# Tuning a nanobody against a Polaribacter PAS domain protein

The target is a PAS domain-containing protein from Polaribacter, possibly just one domain of it.

Target sequence: MKALVLKSKQLLLTFSSLEKNHKLLTYISLLILTTSTYFLRNNSEILKIKFAALKERNRGVKQSMLIFNKNYESFPLPVWQKVKRGEQFILQYVNNAFVEQFGHSFDNDRYNLIGKNNFEAFPKKIAQKYYENDIVVSISGGSVESFPQFVDKNGITQNIKVLKWREIIKNKDTLVYGMVKEVLPLKTNQ

Starting nanobody: QVQLQESGGGLVQPGGSLRLSCAASGSLSDVLFAGWYRQTPGNQRELVATITSGDITAYADSLKGRFTISRENAENTVYLQMNSLKPEDTAIYYCKYALLKSGSKLRAYWGQGTQVTVSS

Co-folded model of the target and the binder:
């Protein structure tokens, strides 16, 4: 009789110890889950704030570009501006006439071109000729007239008459400007 | 990898001539331009001349008419002919190649430099 009661007490203490360990594991698991959920939510909110700030900065940069180039925006001929960065010429501005003339190649959104080099923006052969002219203009102090090619919306290569010139601004950046003076007639016999 | 080997530097009297060579080897597809630069102690490298893959040349204004850049396609070699040399032309002359890598990335490669000394 007494031996059965002692064994029953030992079994109850064993079940009580197992129940405590199960509750402890449950609380630890809930703590981990709650902490992980809080961390993920905070990272999501931080990323959302950073994205909104970046979007607002991007809008401000676009407006500043148009204000800085205001004299070119309504000019009736296509005009563009590149900045020299190392060995690259990065497109920084195109005016409205440029978008009207050439917009078919970038969905009529100038911001699909801005920030690209020639090889990111144009077919490789054409981009190489543009780059050669940009190099020459960046070195010389005068203006250069040339007859580069472009590819129209129908995939037909045309010649254009282009004037390029260079400006060096006070922080020693080299700017390369281009203007289309005219689109030359298609060659029918080649 | 691209490797550049410069030669043709040395000591010359004022009014003399030198011809610098830059032989390029390795992965040379899509060369955009090659050029010569020079550097004096305590100063930045300055452009002397460039030549594009389309044989368009450009020169620093102060060197017009004295220096001629050329290249030989079969040997991937760029030359700088320097005539009427002056003591102020004393510098280390560096060759540079610029290549298009991976379709749109521009990479520049420099030689080790060759000393040109013009002394009376």
């Amino acid at each position: 009789m007494k031996a059965l009661v002692l064994k029953s007490k030992q079994l109850l203490l064993t079940f009580s110890s197992l129940e405590k360990n199960h509750k402890l594991l449950t609380y630890i698991s809930l703590l981990i889950l709650t902490t992980s959920t809080y961390f993920l939510r905070n990272n999501s909110e931080i990323l959302k704030i950073k994205f909104a700030a970046l979007k607002e900065r991007n809008r401000g940069v676009k407006q500043s570009m148009l204000i800085f180039n205001k004299n070119y925006e309504s000019f009736p001929l296509p005009v563009w501006q590149k900045v020299k960065r190392g060995e690259q010429f990065i497109l920084q501005y195109v005016n409205n006439a440029f978008v009207e003339q050439f917009g078919h190649s970038f969905d009529n959104d100038r911001y699909n071109l801005i920030g690209k080099n020639n090889f990111e923006a144009f077919p490789k052969k054409i981009a190489q000729k543009y780059y050669e002219n940009d190099i020459v203009v960046s070195i010389s102090g005068g203006s250069v007239e040339s007859f580069p090619q472009f590819v129209d919306k129908n995939g037909i290569t045309q010649n254009i008459k282009v004037l390029k010139w260079r400006e060096i601004i006070k922080n020693k950046d080299t700017l390369v400007y281009g203007m289309v003076k005219e689109v030359l007639p298609l060659k029918t016999n080649q | 990898q691209v490797q550049l080997q410069e030669s043709g530097g040395g000591l010359v009297q004022p009014g003399g001539s030198l011809r610098l060579s830059c032989a390029a080897s390795g992965s040379l597809s899509d060369v955009l331009f090659a050029g010569w630069y020079r550097q004096t102690p305590g100063n930045q490298r300055e452009l002397v001349a460039t030549i594009t893959s389309g044989d368009i040349t450009a020169y620093a204004d102060s060197l017009k008419g004295r220096f001629t850049i050329s290249r030989e396609n079969a040997e991937n070699t760029v030359y700088l002919q320097m005539n009427s040399l002056k003591p102020e032309d004393t510098a280390i002359y560096y060759c540079k190649y610029a290549l298009l890598k991976s379709g749109s990335k521009l990479r520049a490669y420099w030689g080790q430099g060759t000393q040109v000394t013009v002394s009376s």

The site is mostly helical, running from target F119 to S140, with E87, Q88 and N117 alongside. Numbering is sequential along each chain. All structures and binding outcomes here are computed, not measured.

Each step makes replacements in the reference, the best nanobody so far. Replaced residues are the binder's, and their contact partners are the target's.

## L100I

Q: Is the L100I variant a stronger binder?

A: No, it is predicted to be weaker. L100 in CDR3 rests against F119 and K124, while isoleucine yields no reliable complex. The two are isomers, so shape probably matters here.

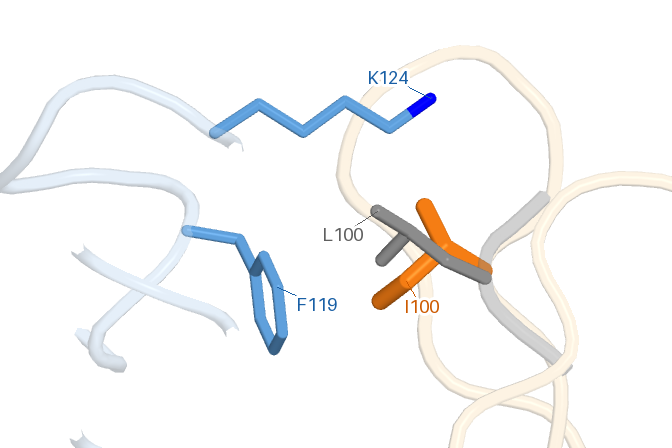
L100I beside target F119 and K124, with the old side chain gray, the new one orange and target residues blue. The close-ups each come from a single predicted structure, whose polar contacts are dashed; the text counts only contacts that most of the models share.

## S53A+L106R

Q: Does S53A+L106R weaken binding?

A: Yes, in the prediction. Alanine removes the CDR2 hydroxyl that hydrogen-bonds to Q128. Arginine brings charge where CDR3's L106 nestles among E87, Q88, F119 and Y131. The docking becomes uncertain, and either could be responsible.

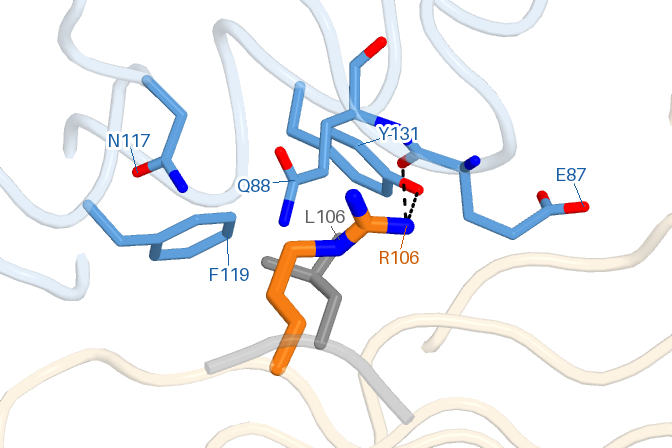
L106R with target E87, Q88, F119 and Y131.

## G54H+L106S+A108Q

Q: Does G54H+L106S+A108Q compromise binding?

A: Yes, modelled binding suffers, with no dependable placement. G54 bonds to E132 through its backbone and A108 meets E87, so larger residues may crowd them. Serine also gives up L106's nonpolar surface.

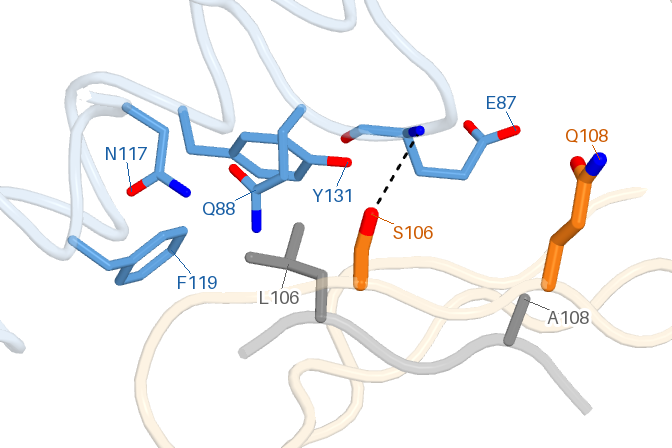
L106S+A108Q near target E87, F119 and Y131.

## I56L+S104A

Q: How does binding shift, if at all, with I56L+S104A?

A: It shifts sharply upward in the prediction, making this the reference. In CDR2, L56 keeps V136 and also reaches E132. In CDR3, A104 still touches F119, adds E120 and retains the backbone hydrogen bond to N117, which needs no serine hydroxyl. Either may supply the gain.

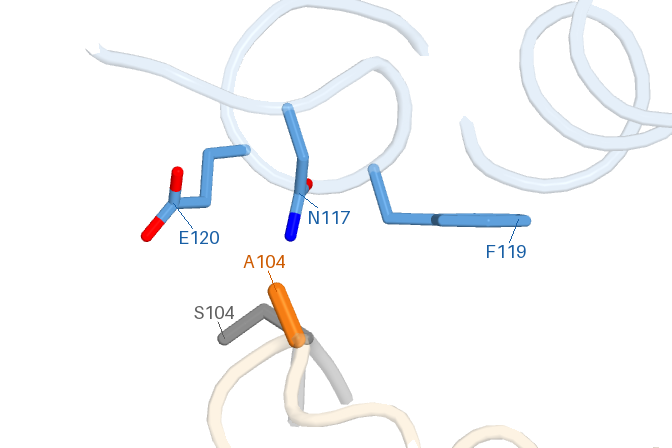
S104A with target N117, F119 and E120.

## L56H+A104H+L106D

Q: Is L56H+A104H+L106D a stronger binder?

A: No, it is predicted to be far weaker, with no credible pose. Polar groups replace nonpolar contacts with V136 and F119, and aspartate may repel E87.

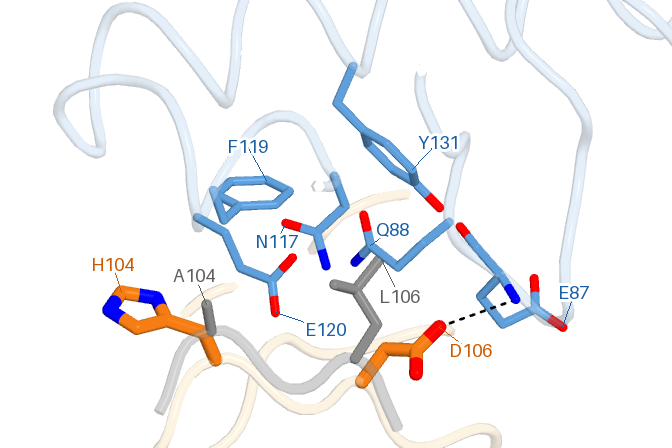
L106D+A104H near target E87, F119 and E120.

## L32Y+T57I

Q: Does L32Y+T57I make a weaker binder?

A: Yes, a weaker one is expected. L32 in CDR1 lies against F119 and Y131, but tyrosine, perhaps too bulky, finds no lasting contact. Neither does I57. Binder V31 and T52 gain interactions, while S53 loses E132 and L106 loses Q88.

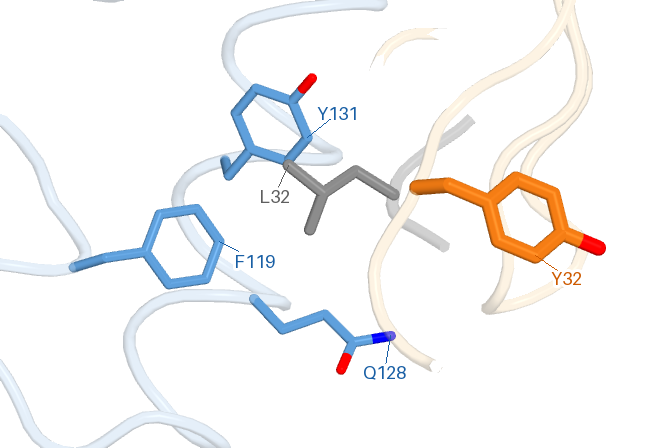
L32Y with target F119, Q128 and Y131.

## T57N

Q: Does T57N hurt binding?

A: Yes, computed binding drops. T57 only grazes V136, and asparagine makes no consistent contact. So small a difference does not explain the result.

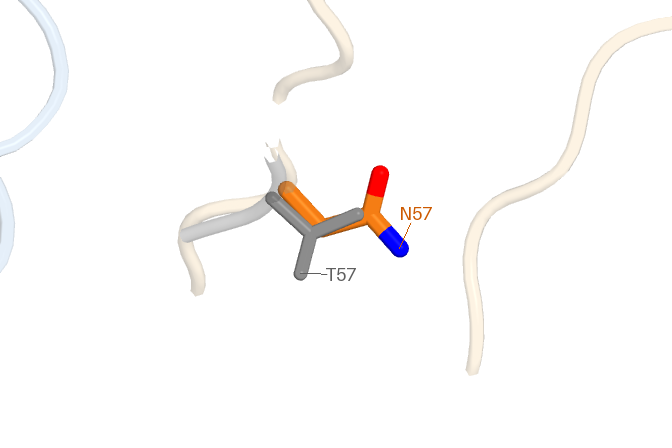
T57N, with no target residue close enough to draw.

## S53D+L100P

Q: Which way, if any, does S53D+L100P move binding?

A: Far downward, by prediction, and the pose is unresolved. S53 hydrogen-bonds to Q128 and E132 in this reference, so aspartate would face a like charge. Proline shortens L100's reach toward F119 and constrains the loop.

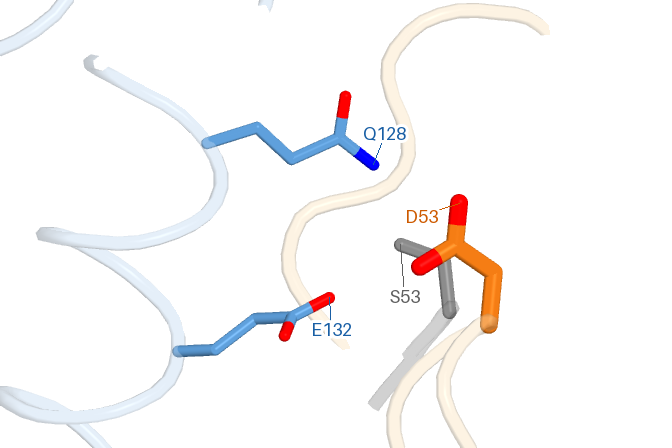
S53D laid onto the earlier design's pose, with target Q128 and E132.

## F33A

Q: Is the F33A variant stronger?

A: Yes, it is predicted to be stronger and becomes the reference. CDR1's F33 leans on Y131 and I135, whereas alanine merely brushes I135. The contacts don't explain the gain, though removing the ring might let neighbors settle better.

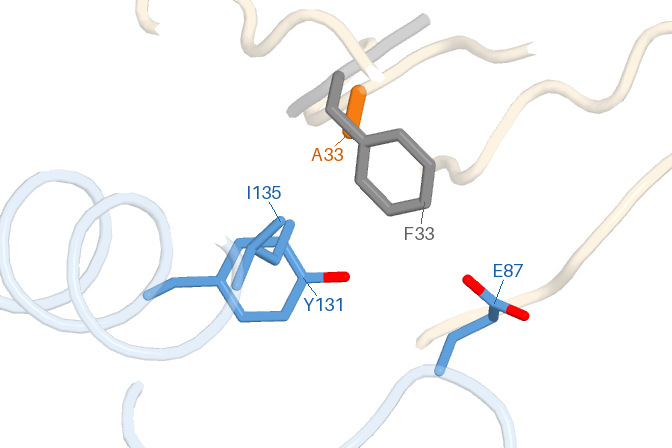
F33A with target E87, Y131 and I135.

## L100F+L106G

Q: Does L100F+L106G weaken binding?

A: Yes, greatly in the model, which finds no convincing complex. Both leucines touch F119. Phenylalanine may crowd it, while glycine leaves no side chain to fill the space beside Y131.

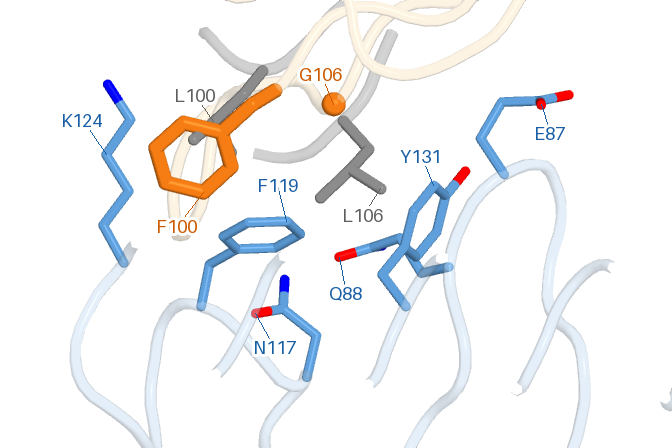
L106G+L100F laid onto the earlier design's pose, near target F119, K124 and Y131.

## L56F+K96M

Q: Is binding compromised by L56F+K96M?

A: Yes, severely in the prediction, and the docking is unclear. Methionine cannot form the salt bridge from CDR3's K96 to E87, and a rigid ring may fit poorly against E132 and V136.

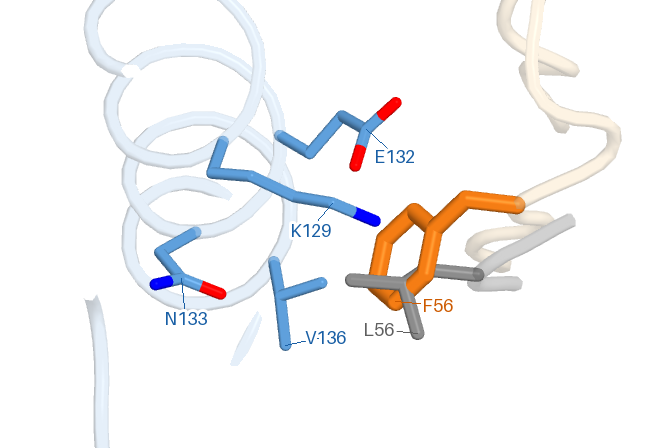
L56F near target E132 and V136.

## D30L+A98V+L106P

Q: How does binding respond to D30L+A98V+L106P?

A: Predicted binding rises, giving a new reference. In CDR1, L30 trades aspartate's salt bridge with K124 for contact with Q128. In CDR3, V98 presses against E87 and Y131, which alanine only skims. P106 keeps leucine's partners and may stiffen the loop. A104 loses E120. No single replacement can claim the credit.

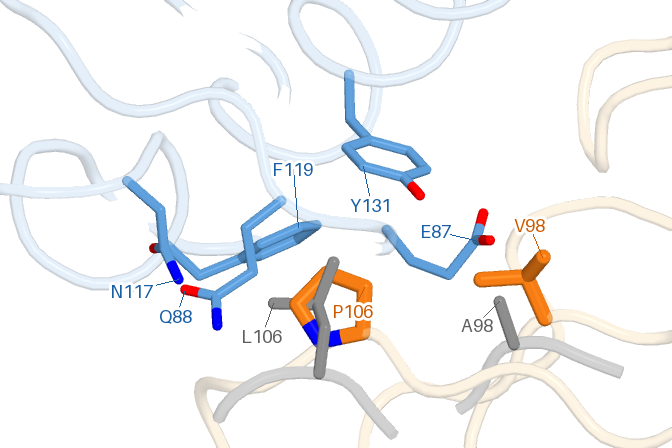
L106P+A98V with target E87, Q88, F119 and Y131.

## V98H+P106K+R107N

Q: Does V98H+P106K+R107N give a stronger binder?

A: No, a much weaker one is predicted, without a trustworthy pose. Larger polar residues replace V98 and P106 against Y131, plausibly spoiling the fit. R107 has only marginal contact with E87 to lose.

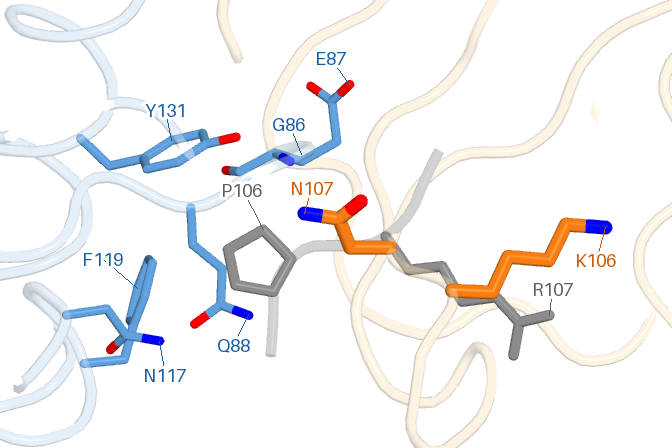
P106K+R107N laid onto the earlier design's pose, near target E87, F119 and Y131.

## T57M

Q: Does T57M weaken binding?

A: No, predicted binding is about the same, and the reference stays. Methionine forms no stable contact in place of threonine's faint one with V136, although A104 regains E120.

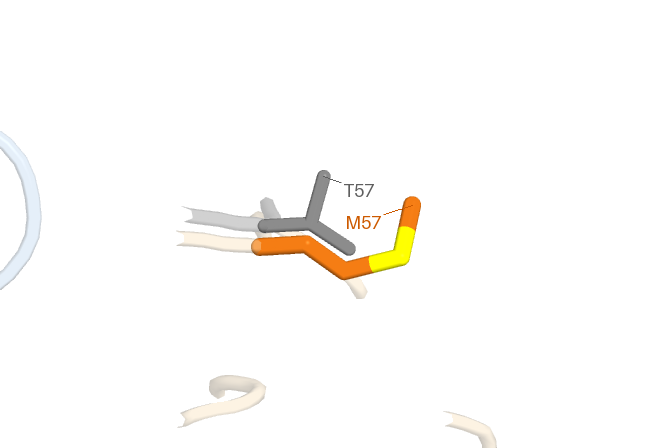
T57M, with no target residue near enough to show.

## L32A+G54D+L100K

Q: Does L32A+G54D+L100K compromise binding?

A: Yes, heavily in the model. A32 keeps Y131 but loses F119 and Q128, while K100 still touches F119. D54 forms a salt bridge with K129 but loses the backbone bond to E132 and sits near its negative charge. Binder T52 and S53 also lose hydrogen bonds, and L56 loses E132, though A33 gains I135.

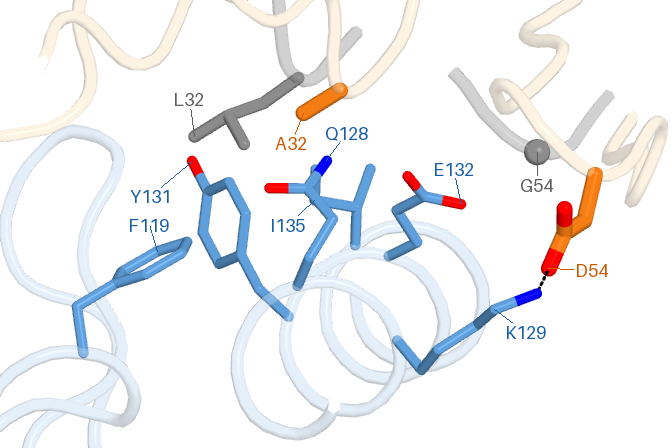
L32A+G54D near target F119, K129, Y131 and E132.

## T57D+K96S+G103S

Q: What happens to binding with T57D+K96S+G103S?

A: It is predicted to fall steeply, leaving the placement uncertain. T57 and CDR3's G103 hardly meet the target, so the lost K96 salt bridge to E87 is the natural suspect, though it is not isolated.

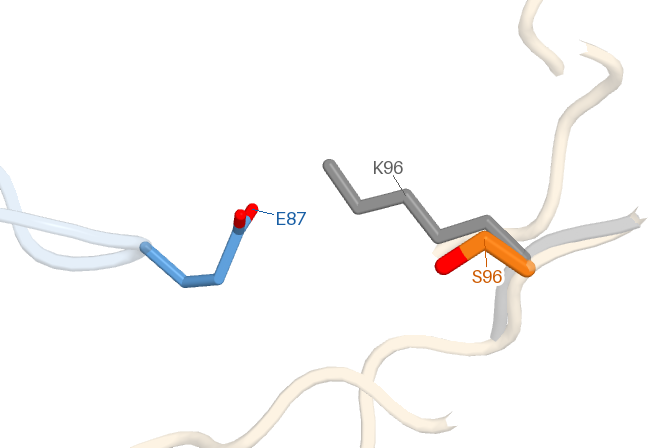
K96S laid onto the earlier design's pose, with target E87.

## T52L+L56E

Q: Is T52L+L56E a stronger binder?

A: No, it is expected to be weaker. In CDR2, L52 reaches I135 but cannot keep threonine's hydrogen bond to E132. E56 pairs with K129, yet leaves V136 and brings like charge near E132. Binder T50 and A58 also lose I139.

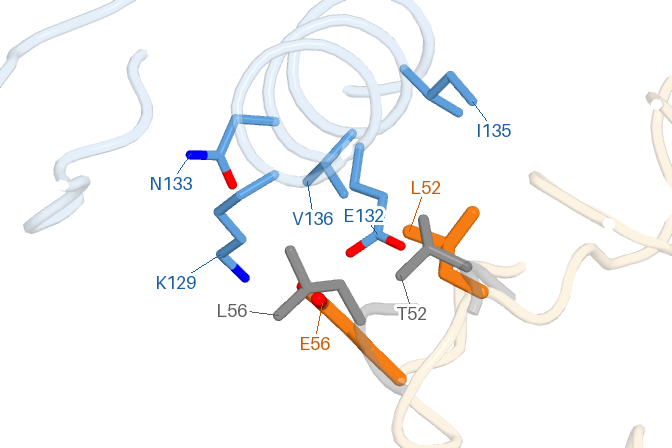
T52L+L56E with target K129, E132, I135 and V136.

## What this target wants

The best design carries D30L+F33A+I56L+A98V+S104A+L106P. It has a confidently modelled interface and is predicted to bind far better than the start.

Final sequence: QVQLQESGGGLVQPGGSLRLSCAASGSLSLVLAAGWYRQTPGNQRELVATITSGDLTAYADSLKGRFTISRENAENTVYLQMNSLKPEDTAIYYCKYVLLKSGAKPRAYWGQGTQVTVSS

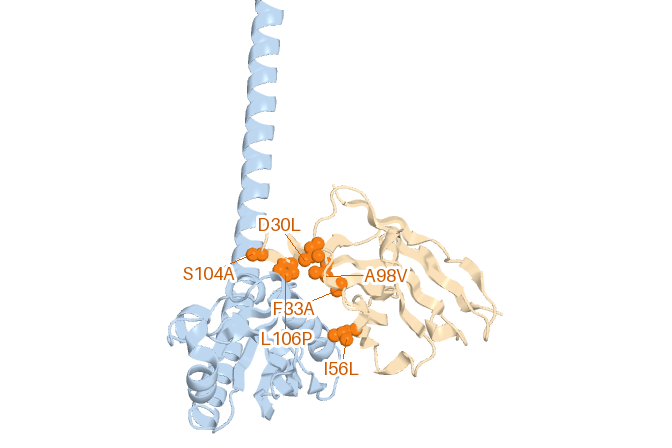
The final complex, with the target pale blue, the binder pale orange and side chains that differ from the start as orange spheres.

The predictions favor nonpolar, modestly sized side chains around target F119 and Y131: binder L32, V98, L100, A104 and P106, with alanine preferred to phenylalanine at 33. Even isoleucine is a poor substitute for L100.

Along the helix, they favor small hydrogen-bonding residues, binder T52, S53 and G54, facing target Q128 and E132. Binder L56 covers target V136, and L47, T50 and A58 cover I139. Binder K96 supplies a positive charge for target E87.

They disfavor acidic residues near target E132, even when these pair with K129, as well as rings at binder 56 and polar residues or glycine at 106. No replacement tried at 57 helps. Most of these preferences come from combined replacements, so each remains an inference.